# Design review of a nanobody against ribosomal protein uL23

## The starting design and how it sat

The starting design was a 116-residue nanobody (VHH), modelled against a site made mostly of loops on the large ribosomal subunit protein uL23 from the Patescibacteria group. All structures and effects on binding described here were computed, not measured, with each outcome reflecting how a prediction model rated the interface.

Target sequence, possibly a single domain of the protein: MKLRPVLTEKSMSEAKKGNYTFFVERNMNKRQIRKMIEDVFGVKVVKVRTMNIVGEVRRTNTGKKRTIKPKKKAIVTLEGKDKIDLFGEVKK

Starting nanobody sequence: EVQLVESGGGLVQPGRSLTLSCAASGFIIEGNLMGWYRQAPGKQRELVAAIVDDESYYADSVKGRFTISRDNAKNSIYLQMNSLRPEDTALYYCAAKDLYTGANYWGQGTQVTVSS

Predicted complex (target, then binder):
Amino acid sequence: MKLRPVLTEKSMSEAKKGNYTFFVERNMNKRQIRKMIEDVFGVKVVKVRTMNIVGEVRRTNTGKKRTIKPKKKAIVTLEGKDKIDLFGEVKK
Amino acid sequence: EVQLVESGGGLVQPGRSLTLSCAASGFIIEGNLMGWYRQAPGKQRELVAAIVDDESYYADSVKGRFTISRDNAKNSIYLQMNSLRPEDTALYYCAAKDLYTGANYWGQGTQVTVSS
């Protein structure tokens, strides 16, 4: 099961406001997403919002088909002043 | 045992370039979050650049000058640093996060000093 941080300017700007964005497996519910993020990043999540991203088929400049898979995006809000440091804090 | 070993640091003049390398062992970088941090004396450690799959992020202070890249075959990431400035002087750390287990790994750092 793969949790992928979204590394766009918008998502990183939202992170400064305490809102962190990830792509998750489409079959995950909010409870599963909360647990996974808390386990992976060692934080306390108080709110999870999800959005389904519709898939599509596009043609490349060479005319080949490219399939963009449907995805689920999760935006999580952390408890208090918790922050996600993508790599965690360095331990002594 | 997981090791991240940075190299490529040194003393350079302002306006010049350096390439930092980070070789991983005991850890497969493909599919995981990789990045570069730096810490100048008396300052907090800051994220410089990060890469996962085909997405990358850069701190505003280095955007347009630094490029992070990944070579899965060599299990390594790189930081191309162009147009270096004295304020880029810092100890640069390679960092990794295993997105399946949550484990974090850090290198010992490589010093970059930009001075005339």
């Amino acid at each position: 099961m793969k949790l992928r941080p979204v590394l766009t300017e918008k998502s990183m700007s939202e992170a400064k406001k305490g809102n962190y964005t990830f792509f998750v497996e489409r079959n995950m519910n909010k409870r599963q997403i909360r647990k996974m993020i808390e386990d992976v990043f060692g934080v306390k999540v108080v709110k999870v919002r999800t959005m389904n991203i519709v898939g599509e088929v596009r043609r490349t400049n060479t005319g080949k088909k490219r399939t963009i898979k449907p995805k689920k995006k999760a935006i999580v809000t952390l408890e208090g002043k918790d922050k996600i440091d993508l790599f965690g804090e360095v331990k002594k | 045992e997981v090791q991240l070993v940075e190299s490529g640091g040194g003393l350079v003049q302002p306006g010049r370039s350096l390439t930092l390398s980070c070789a991983a062992s005991g850890f497969i970088i493909e599919g995981n979050l990789m990045g570069w941090y730096r810490q100048a004396p008396g300052k907090q450690r800051e994220l410089v650049a990060a890469i996962v799959d085909d997405e990358s992020y850069y701190a505003d202070s280095v955007k347009g000058r630094f490029t992070i890249s990944r070579d899965n075959a060599k299990n390594s990431i790189y930081l191309q640093m162009n147009s270096l400035r004295p304020e880029d002087t810092a100890l640069y750390y390679c960092a990794a996060k295993d997105l399946y287990t949550g484990a974090n790994y850090w290198g010992q750092g490589t010093q970059v000093t930009v001075s005339s």

Residues are numbered sequentially along each chain, not by an antibody scheme.

The nanobody gathered Leu33 of CDR1, framework Tyr37, and Ala95, Lys97 and Asn104 of CDR3 around target Phe87. From CDR2, Asp53 and Glu55 formed salt bridges with target Arg4, Val52 lay against target Arg4 and Leu7, and Tyr57 met target Met12. Binder Leu99 and Tyr100 rested on target Pro5 and Lys2, respectively. In the framework, Lys63 paired with target Glu9, and Tyr37 hydrogen-bonded to target Asp85.

## CDR2 along the target's N-terminal stretch

Glu55Met improved predicted binding. The glutamate had formed a salt bridge with target Arg4 and a hydrogen bond to the backbone of target Leu7. Methionine exchanged these for nonpolar contact with target Val6, Leu7 and Phe23. Elsewhere, the backbone of binder Gly31 gained a hydrogen bond to Arg4, while binder Val52, Lys97 and Tyr100 lost their respective contacts with target Arg4, Phe87 and Lys2.

A flexible hydrophobic side chain probably suited this patch better than a carboxylate, particularly as binder Asp53 still offered Arg4 a negative charge. This variant became the running best.

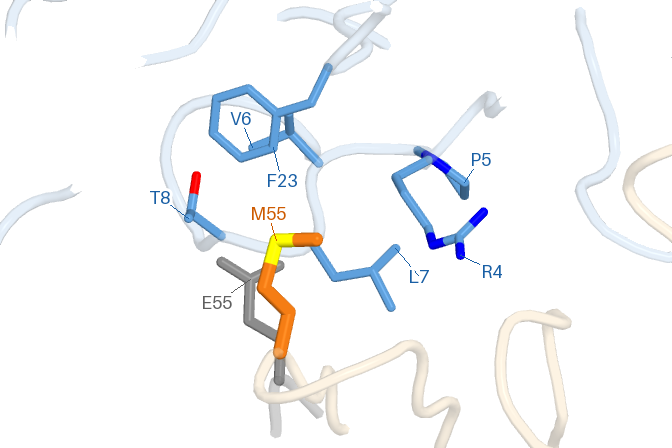
Glu55Met beside target Arg4, Val6, Leu7 and Phe23, with the old side chain in gray, the new one in orange and target residues in blue. Only one of the repeated predictions is pictured each time, with dashes for its possible hydrogen bonds; the discussion ignores those that don't recur across predictions.

The variant combining Val52Thr, Tyr57Trp and Tyr100Arg was inferior by the score and was set aside. Threonine kept valine's contact with target Leu7, tryptophan kept tyrosine's with target Met12, and Arg100 only grazed target Val40. Binder Asp54 gained a salt bridge with target Arg4, and binder Trp106 reached target Gly88 and Glu89. However, Arg4 lost its hydrogen bond to binder Gly31 and its close fit against binder Asp53, and binder Leu33 left target Pro5. These losses may have outweighed the gains, but no single substitution could be blamed.

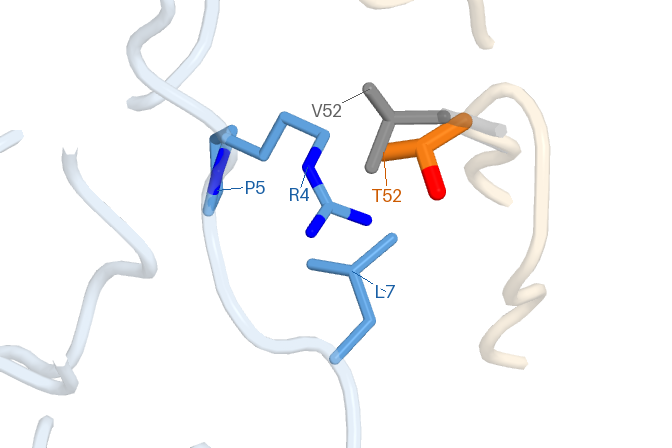
Val52Thr with target Arg4, Pro5 and Leu7.

## CDR3 near target Phe87, and the contacts with target Arg4

With Asn104Val, the modelled interface deteriorated sharply. The asparagine in CDR3 had rested against target Phe87, and the variant could not be placed reliably on the target. Valine is ordinarily a reasonable neighbour for an aromatic ring, so the contacts did not explain the result. The running best was unchanged.

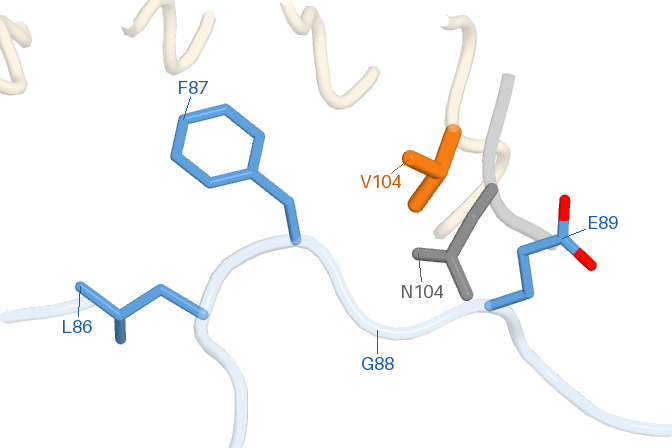
Asn104Val near target Leu86, Phe87, Gly88 and Glu89.

Asp53Ser, Ala96Leu and Lys97Arg together were predicted to be severely damaging and were not kept. In the running best, Asp53 paired with target Arg4, Ala96 lay at the fringe of target Phe87, and Lys97 touched target Val40 and Phe41 while hydrogen-bonding to the Val40 backbone. The variant had no dependable binding geometry. Removing the charge opposite Arg4 was a plausible cause, though it could not be separated from the added bulk in CDR3.

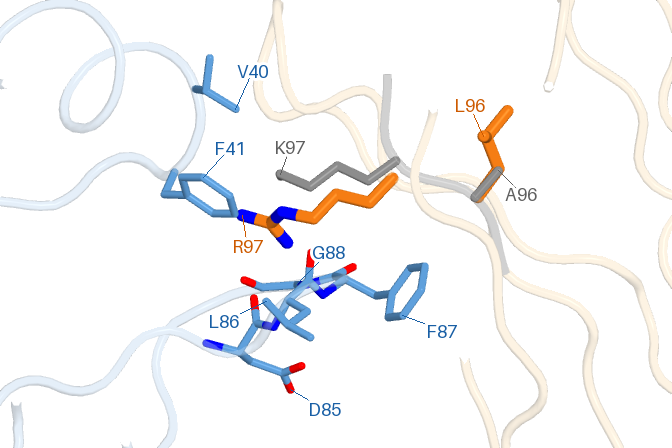
Lys97Arg and Ala96Leu, overlaid on the earlier design's pose, with target Val40, Phe41, Leu86 and Phe87.

Predicted binding was reduced by the combination of Gly31Ser, Gly102Leu and Asn104Ser. Ser31 preserved the backbone hydrogen bond to target Arg4, and Leu102 made fuller contact with target Val40 than glycine had. Ser104 replaced packing against target Phe87 with hydrogen bonds to the backbone of Phe87 and Gly88. Binder Asp60 also gained a salt bridge with target Lys16.

Against this, binder Lys97 shifted from target Phe41 to Phe87, binder Met55 lost target Phe23, and binder Asp53 fitted less closely against Arg4. The new contacts apparently did not repay the disturbed packing, and the set was dropped.

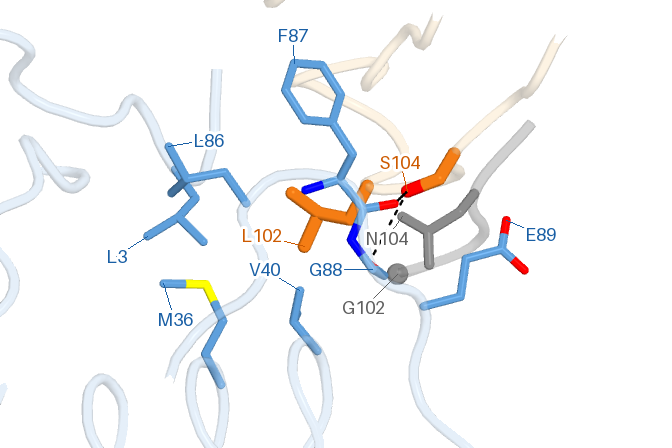
Asn104Ser and Gly102Leu with target Val40, Phe87 and Gly88.

Lys97Arg on its own was expected to reduce affinity. Arginine stayed against target Phe41 but gave up lysine's packing and backbone hydrogen bond at target Val40. It instead touched target Leu86 and bonded to the backbone of Asp85 and Leu86. The hydrogen bond from binder Gly31 to target Arg4 also disappeared. Losing the Val40 and Arg4 interactions may have cost more than the new bonds returned, and this variant was not adopted.

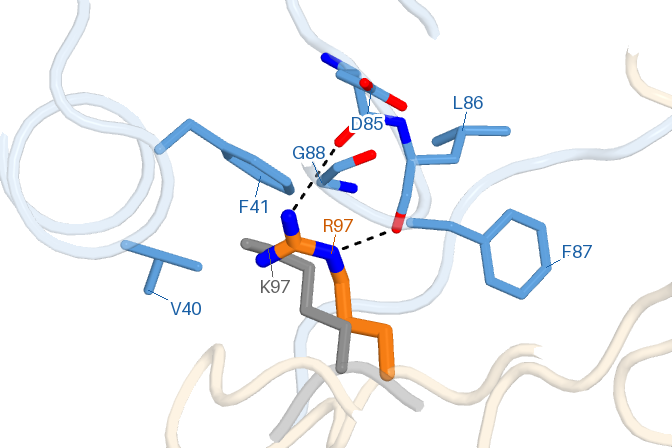
Lys97Arg among target Val40, Phe41, Asp85 and Leu86.

## Around target Lys2, Arg4 and Pro5

Asp53Tyr was far inferior by the score. Aspartate had both lain against target Arg4 and balanced its charge, whereas the tyrosine variant found no convincing position on the target. An aromatic ring can stack on arginine, but here a large neutral side chain seemed a poor replacement for a compact acid.

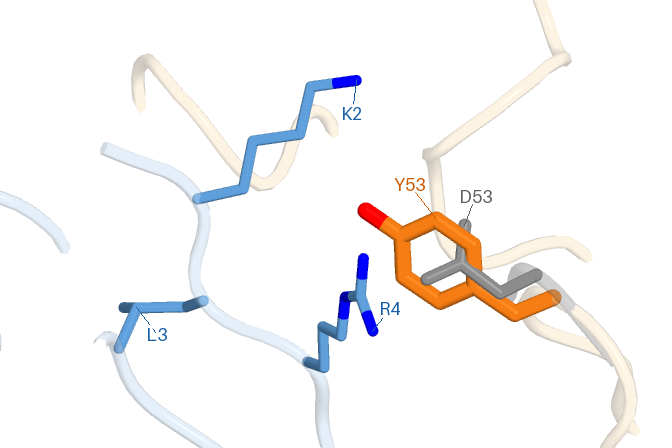
Asp53Tyr beside target Lys2, Leu3 and Arg4.

Tyr100Asp left predicted binding essentially unchanged. The tyrosine in CDR3 had only brushed target Met1 and Val40. Aspartate formed a salt bridge with target Lys2, while binder Asp53 lost its packing against target Arg4. A charge pair at the edge of an interface often adds little because water competes for both partners, which may have applied here. Tyr100 was retained.

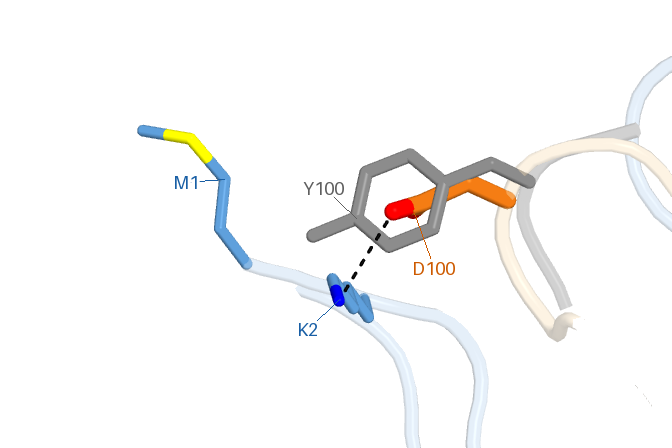
Tyr100Asp with target Met1 and Lys2.

When Ala50Tyr, Val52Thr and Asp53Leu were introduced together, predicted binding fell steeply. These CDR2 positions had contacted target Phe87, Leu7 and Arg4, respectively, and no trustworthy complex emerged after the change. Leucine could not maintain the salt bridge, and tyrosine may have crowded Phe87, but their shares of the damage were unresolved. None of the three was carried forward.

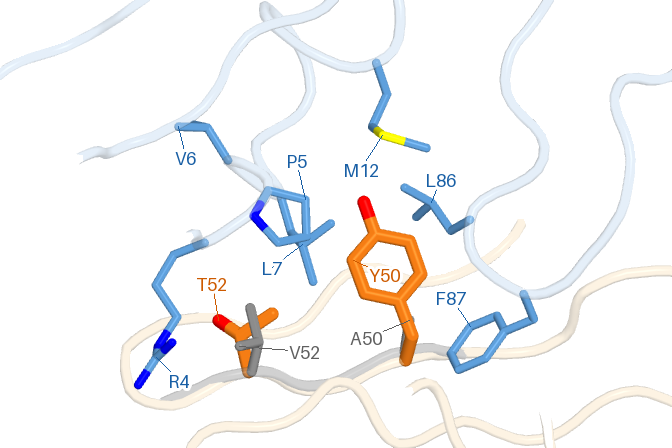
Ala50Tyr and Val52Thr, overlaid on the earlier design's pose, with target Arg4, Leu7 and Phe87.

Asp53Lys was predicted to be highly damaging. It put a positive charge where aspartate had paired with target Arg4, and the nanobody's placement became uncertain. Repulsion was a likely contributor, although the similar result with neutral tyrosine suggested that losing the acid might be enough. Asp53 stayed.

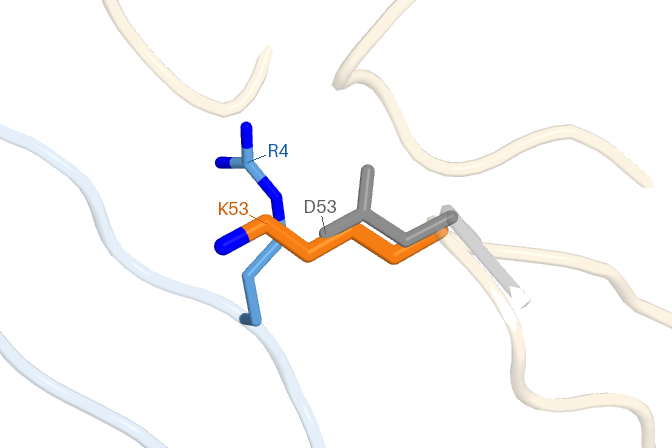
Asp53Lys, overlaid on the earlier design's pose, with target Arg4.

Leu99Ile greatly reduced predicted binding and was discarded. Leucine had sat against the ring of target Pro5, and the isoleucine variant gave no reliable structure from which to read new contacts. Isoleucine is equally large but branches closer to the backbone, so it may have spoiled either the fit to Pro5 or the shape of CDR3.

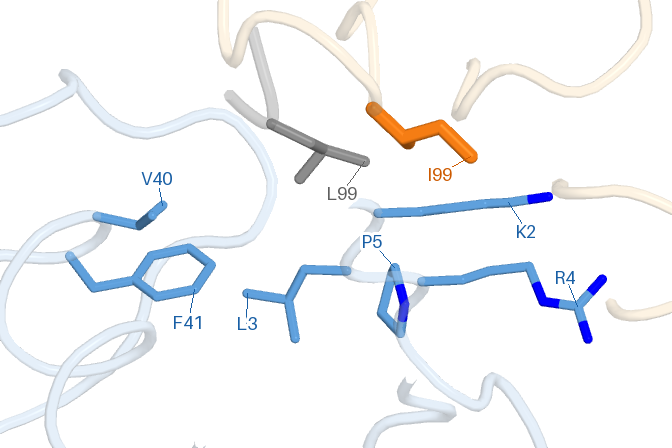
Leu99Ile near target Pro5, Val40 and Phe41.

## The nanobody surface around target Phe87

The modelled interface deteriorated severely with Leu33Tyr, Asp98Ile and Asn104Met. Leu33 had contacted target Pro5, Leu86 and Phe87, Asn104 had also met Phe87, and Asp98 had no consistent partner on the target. The variant lacked a credible binding mode and was not kept. Tyrosine might have been too bulky for the space leucine filled, but the CDR3 substitutions could also have been responsible.

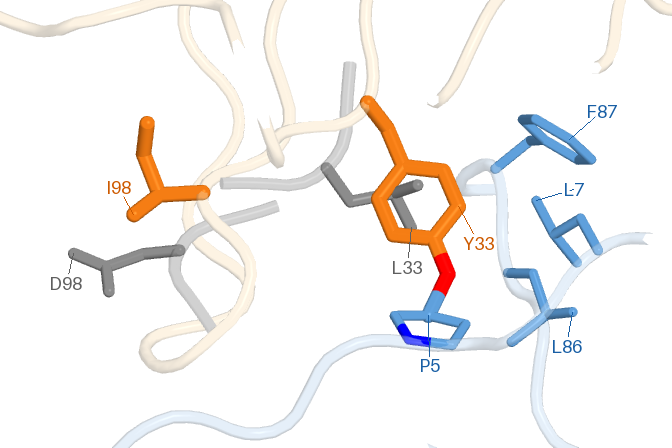
Leu33Tyr and Asp98Ile with target Pro5, Leu7, Leu86 and Phe87.

Met34Phe, Ile51Tyr and Ala95Val gave a variant that was inferior by the score. Binder positions 34 and 51 remained marginal to target Phe87 and Leu7, respectively, and Val95 touched Phe87 as alanine had. The larger side chains thus found no new partners, while binder Leu33 lost target Pro5. Added bulk may have shifted the binding surface from within the nanobody, and the running best stood.

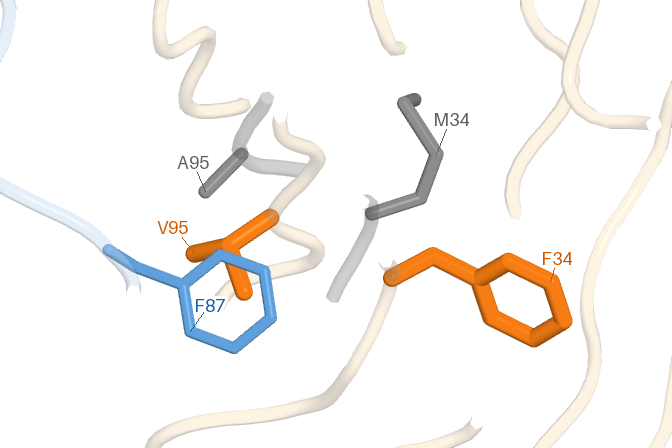
Ala95Val and Met34Phe with target Phe87.

Taken together, Gly35Arg, Ser56Thr and Tyr100Phe were expected to reduce affinity greatly. The original residues had made only glancing contact: Gly35 with target Phe87, Ser56 with target Leu7, and Tyr100 with target Met1 and Val40. The variant could not be positioned with confidence and was dropped. A long, charged arginine beside Phe87 was the most obvious suspect, though this combination did not isolate it.

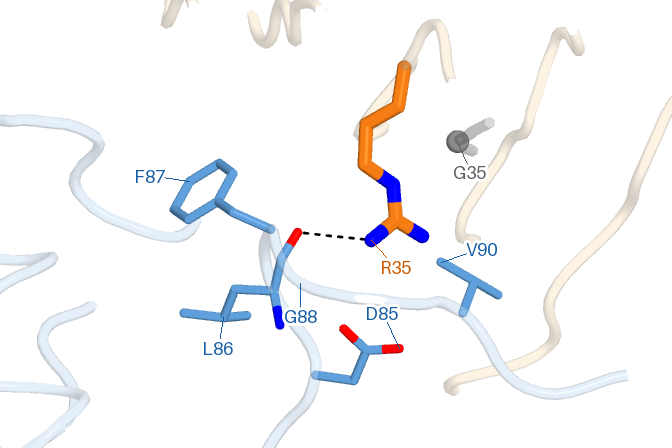
Gly35Arg near target Asp85, Leu86, Phe87 and Gly88.

Gly35Ser alone was far inferior by the score. Glycine had lain just within reach of target Phe87, whereas serine made no lasting target contact. Binder Ala95 lost Phe87, binder Leu33 lost target Pro5, and binder Gly31 lost its hydrogen bond to target Arg4. Glycine's value probably lay in the room it left, since even a small side chain disturbed contacts across the site. Gly35 was kept.

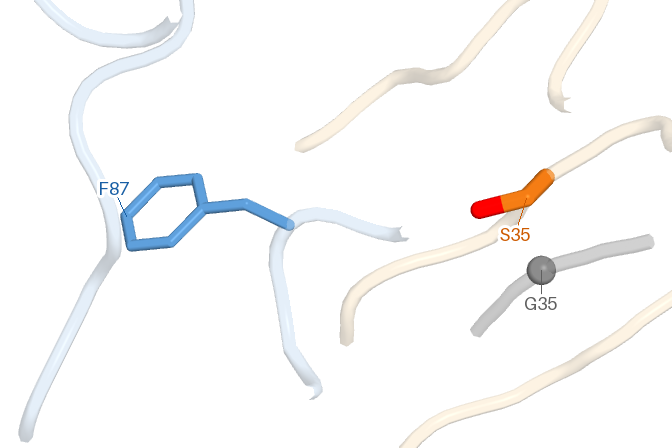
Gly35Ser with target Phe87.

## CDR2 near target Leu7, and CDR3 near target Val40

Tyr57Ile was predicted to be advantageous. Tyrosine had leaned on target Met12, and isoleucine held that contact while adding target Leu7 and Thr8, with no losses elsewhere. The compact branched side chain seemed to fit this stretch more closely than an aromatic ring, extending the nonpolar surface beside binder Met55. The running best now carried Glu55Met and Tyr57Ile.

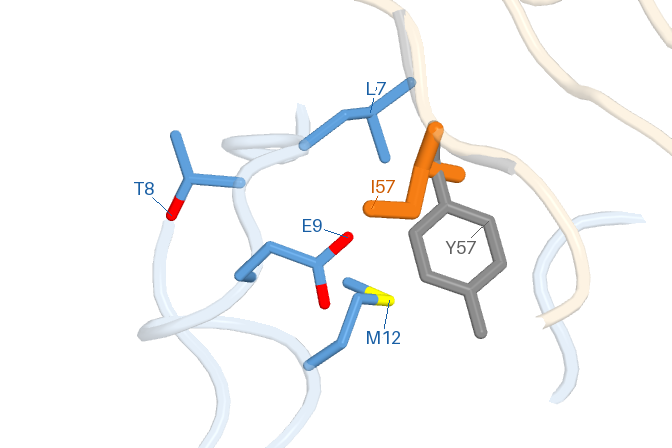
Tyr57Ile beside target Leu7, Thr8, Glu9 and Met12.

Adding Asp53Glu, Ser56Thr and Tyr100Asp reduced predicted binding. Glutamate preserved both the packing and the salt bridge with target Arg4. Thr56 remained peripheral to target Leu7, and Asp100 only skimmed target Met1 and Val40, this time without pairing with Lys2. Binder Gly31 lost its hydrogen bond to Arg4. The longer acid may have displaced the arginine, but that was not tested alone, and the set was not kept.

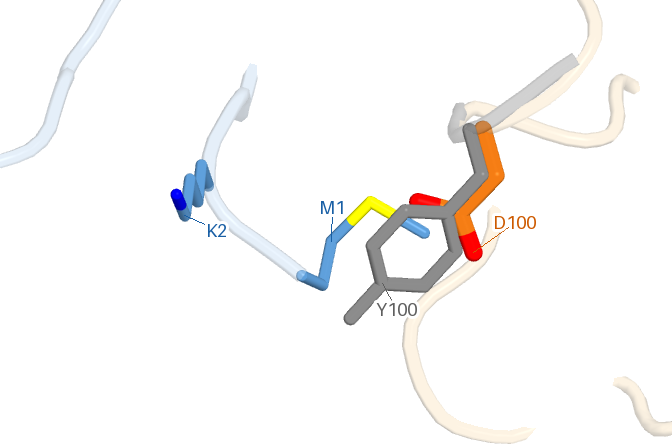
Tyr100Asp near target Met1 and Lys2.

With Ser56Ala, Lys97Arg and Asn104Val, the modelled interface improved, and the variant became the running best. Ala56, like serine, had little contact with target Leu7, and Val104 took over asparagine's place against target Phe87. Arg97 lost lysine's packing against target Val40 but kept the hydrogen bond to its backbone and the contact with target Phe41. It also bonded to the backbone of target Asp85, Leu86 and Gly88.

Arginine's broad, donor-rich end thus linked separate segments of the target, which it had not done through hydrogen bonds as a single substitution. Both Lys97Arg and Asn104Val had been predicted to be damaging alone, so they may have accommodated each other. Ala56 and the Ile57 background also differed, however, and the credit could not be assigned.

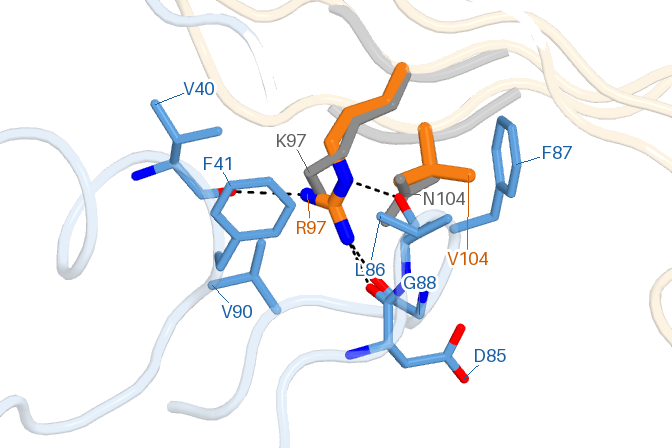
Lys97Arg and Asn104Val with target Val40, Phe41, Asp85, Leu86, Phe87 and Gly88.

## The interface as a whole

The best design overall carried Glu55Met, Ser56Ala, Tyr57Ile, Lys97Arg and Asn104Val. It was far superior to the starting design by the score, and its interface was predicted with confidence.

Final nanobody sequence: EVQLVESGGGLVQPGRSLTLSCAASGFIIEGNLMGWYRQAPGKQRELVAAIVDDMAIYADSVKGRFTISRDNAKNSIYLQMNSLRPEDTALYYCAARDLYTGAVYWGQGTQVTVSS

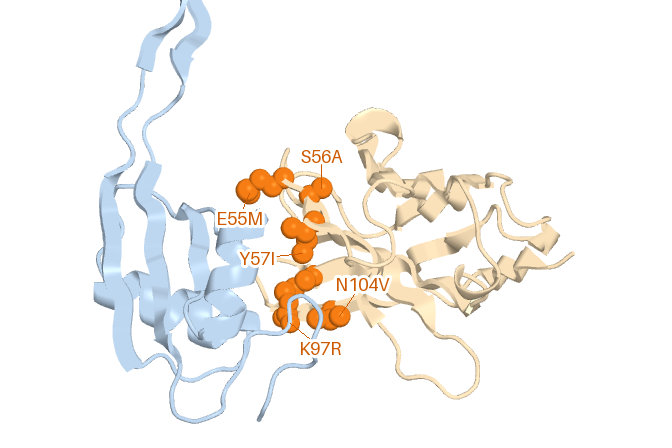
The whole final complex, with the target in pale blue, the binder in pale orange and side chains that differ from the start as orange spheres.

The predictions favored a binder that enclosed target Phe87 in a largely nonpolar pocket, here built from Leu33, Tyr37, Leu47, Ala50, Ala95 and Val104, with glycine at position 35. Along target Val6, Leu7, Met12 and Phe23, they favored hydrophobic, non-aromatic side chains: Val52, Met55 and Ile57. Target Arg4 was best served by the short acid Asp53 and the backbone of Gly31, and target Pro5 by Leu33 and Leu99. Binder Lys63 remained paired with target Glu9. Arg97, bonded to the target backbone at Val40 and around Phe87, was favored only in the design that also held Val104, Ala56 and Ile57, so these are best transferred together.

The predictions argued against removing or reversing the charge at binder position 53, adding a side chain at 35, or exchanging leucine for isoleucine at 99. They offered no reward for a salt bridge from position 100, and variants that gained outlying contacts while loosening the packing on target Arg4, together with Pro5 or Phe23, fared worse.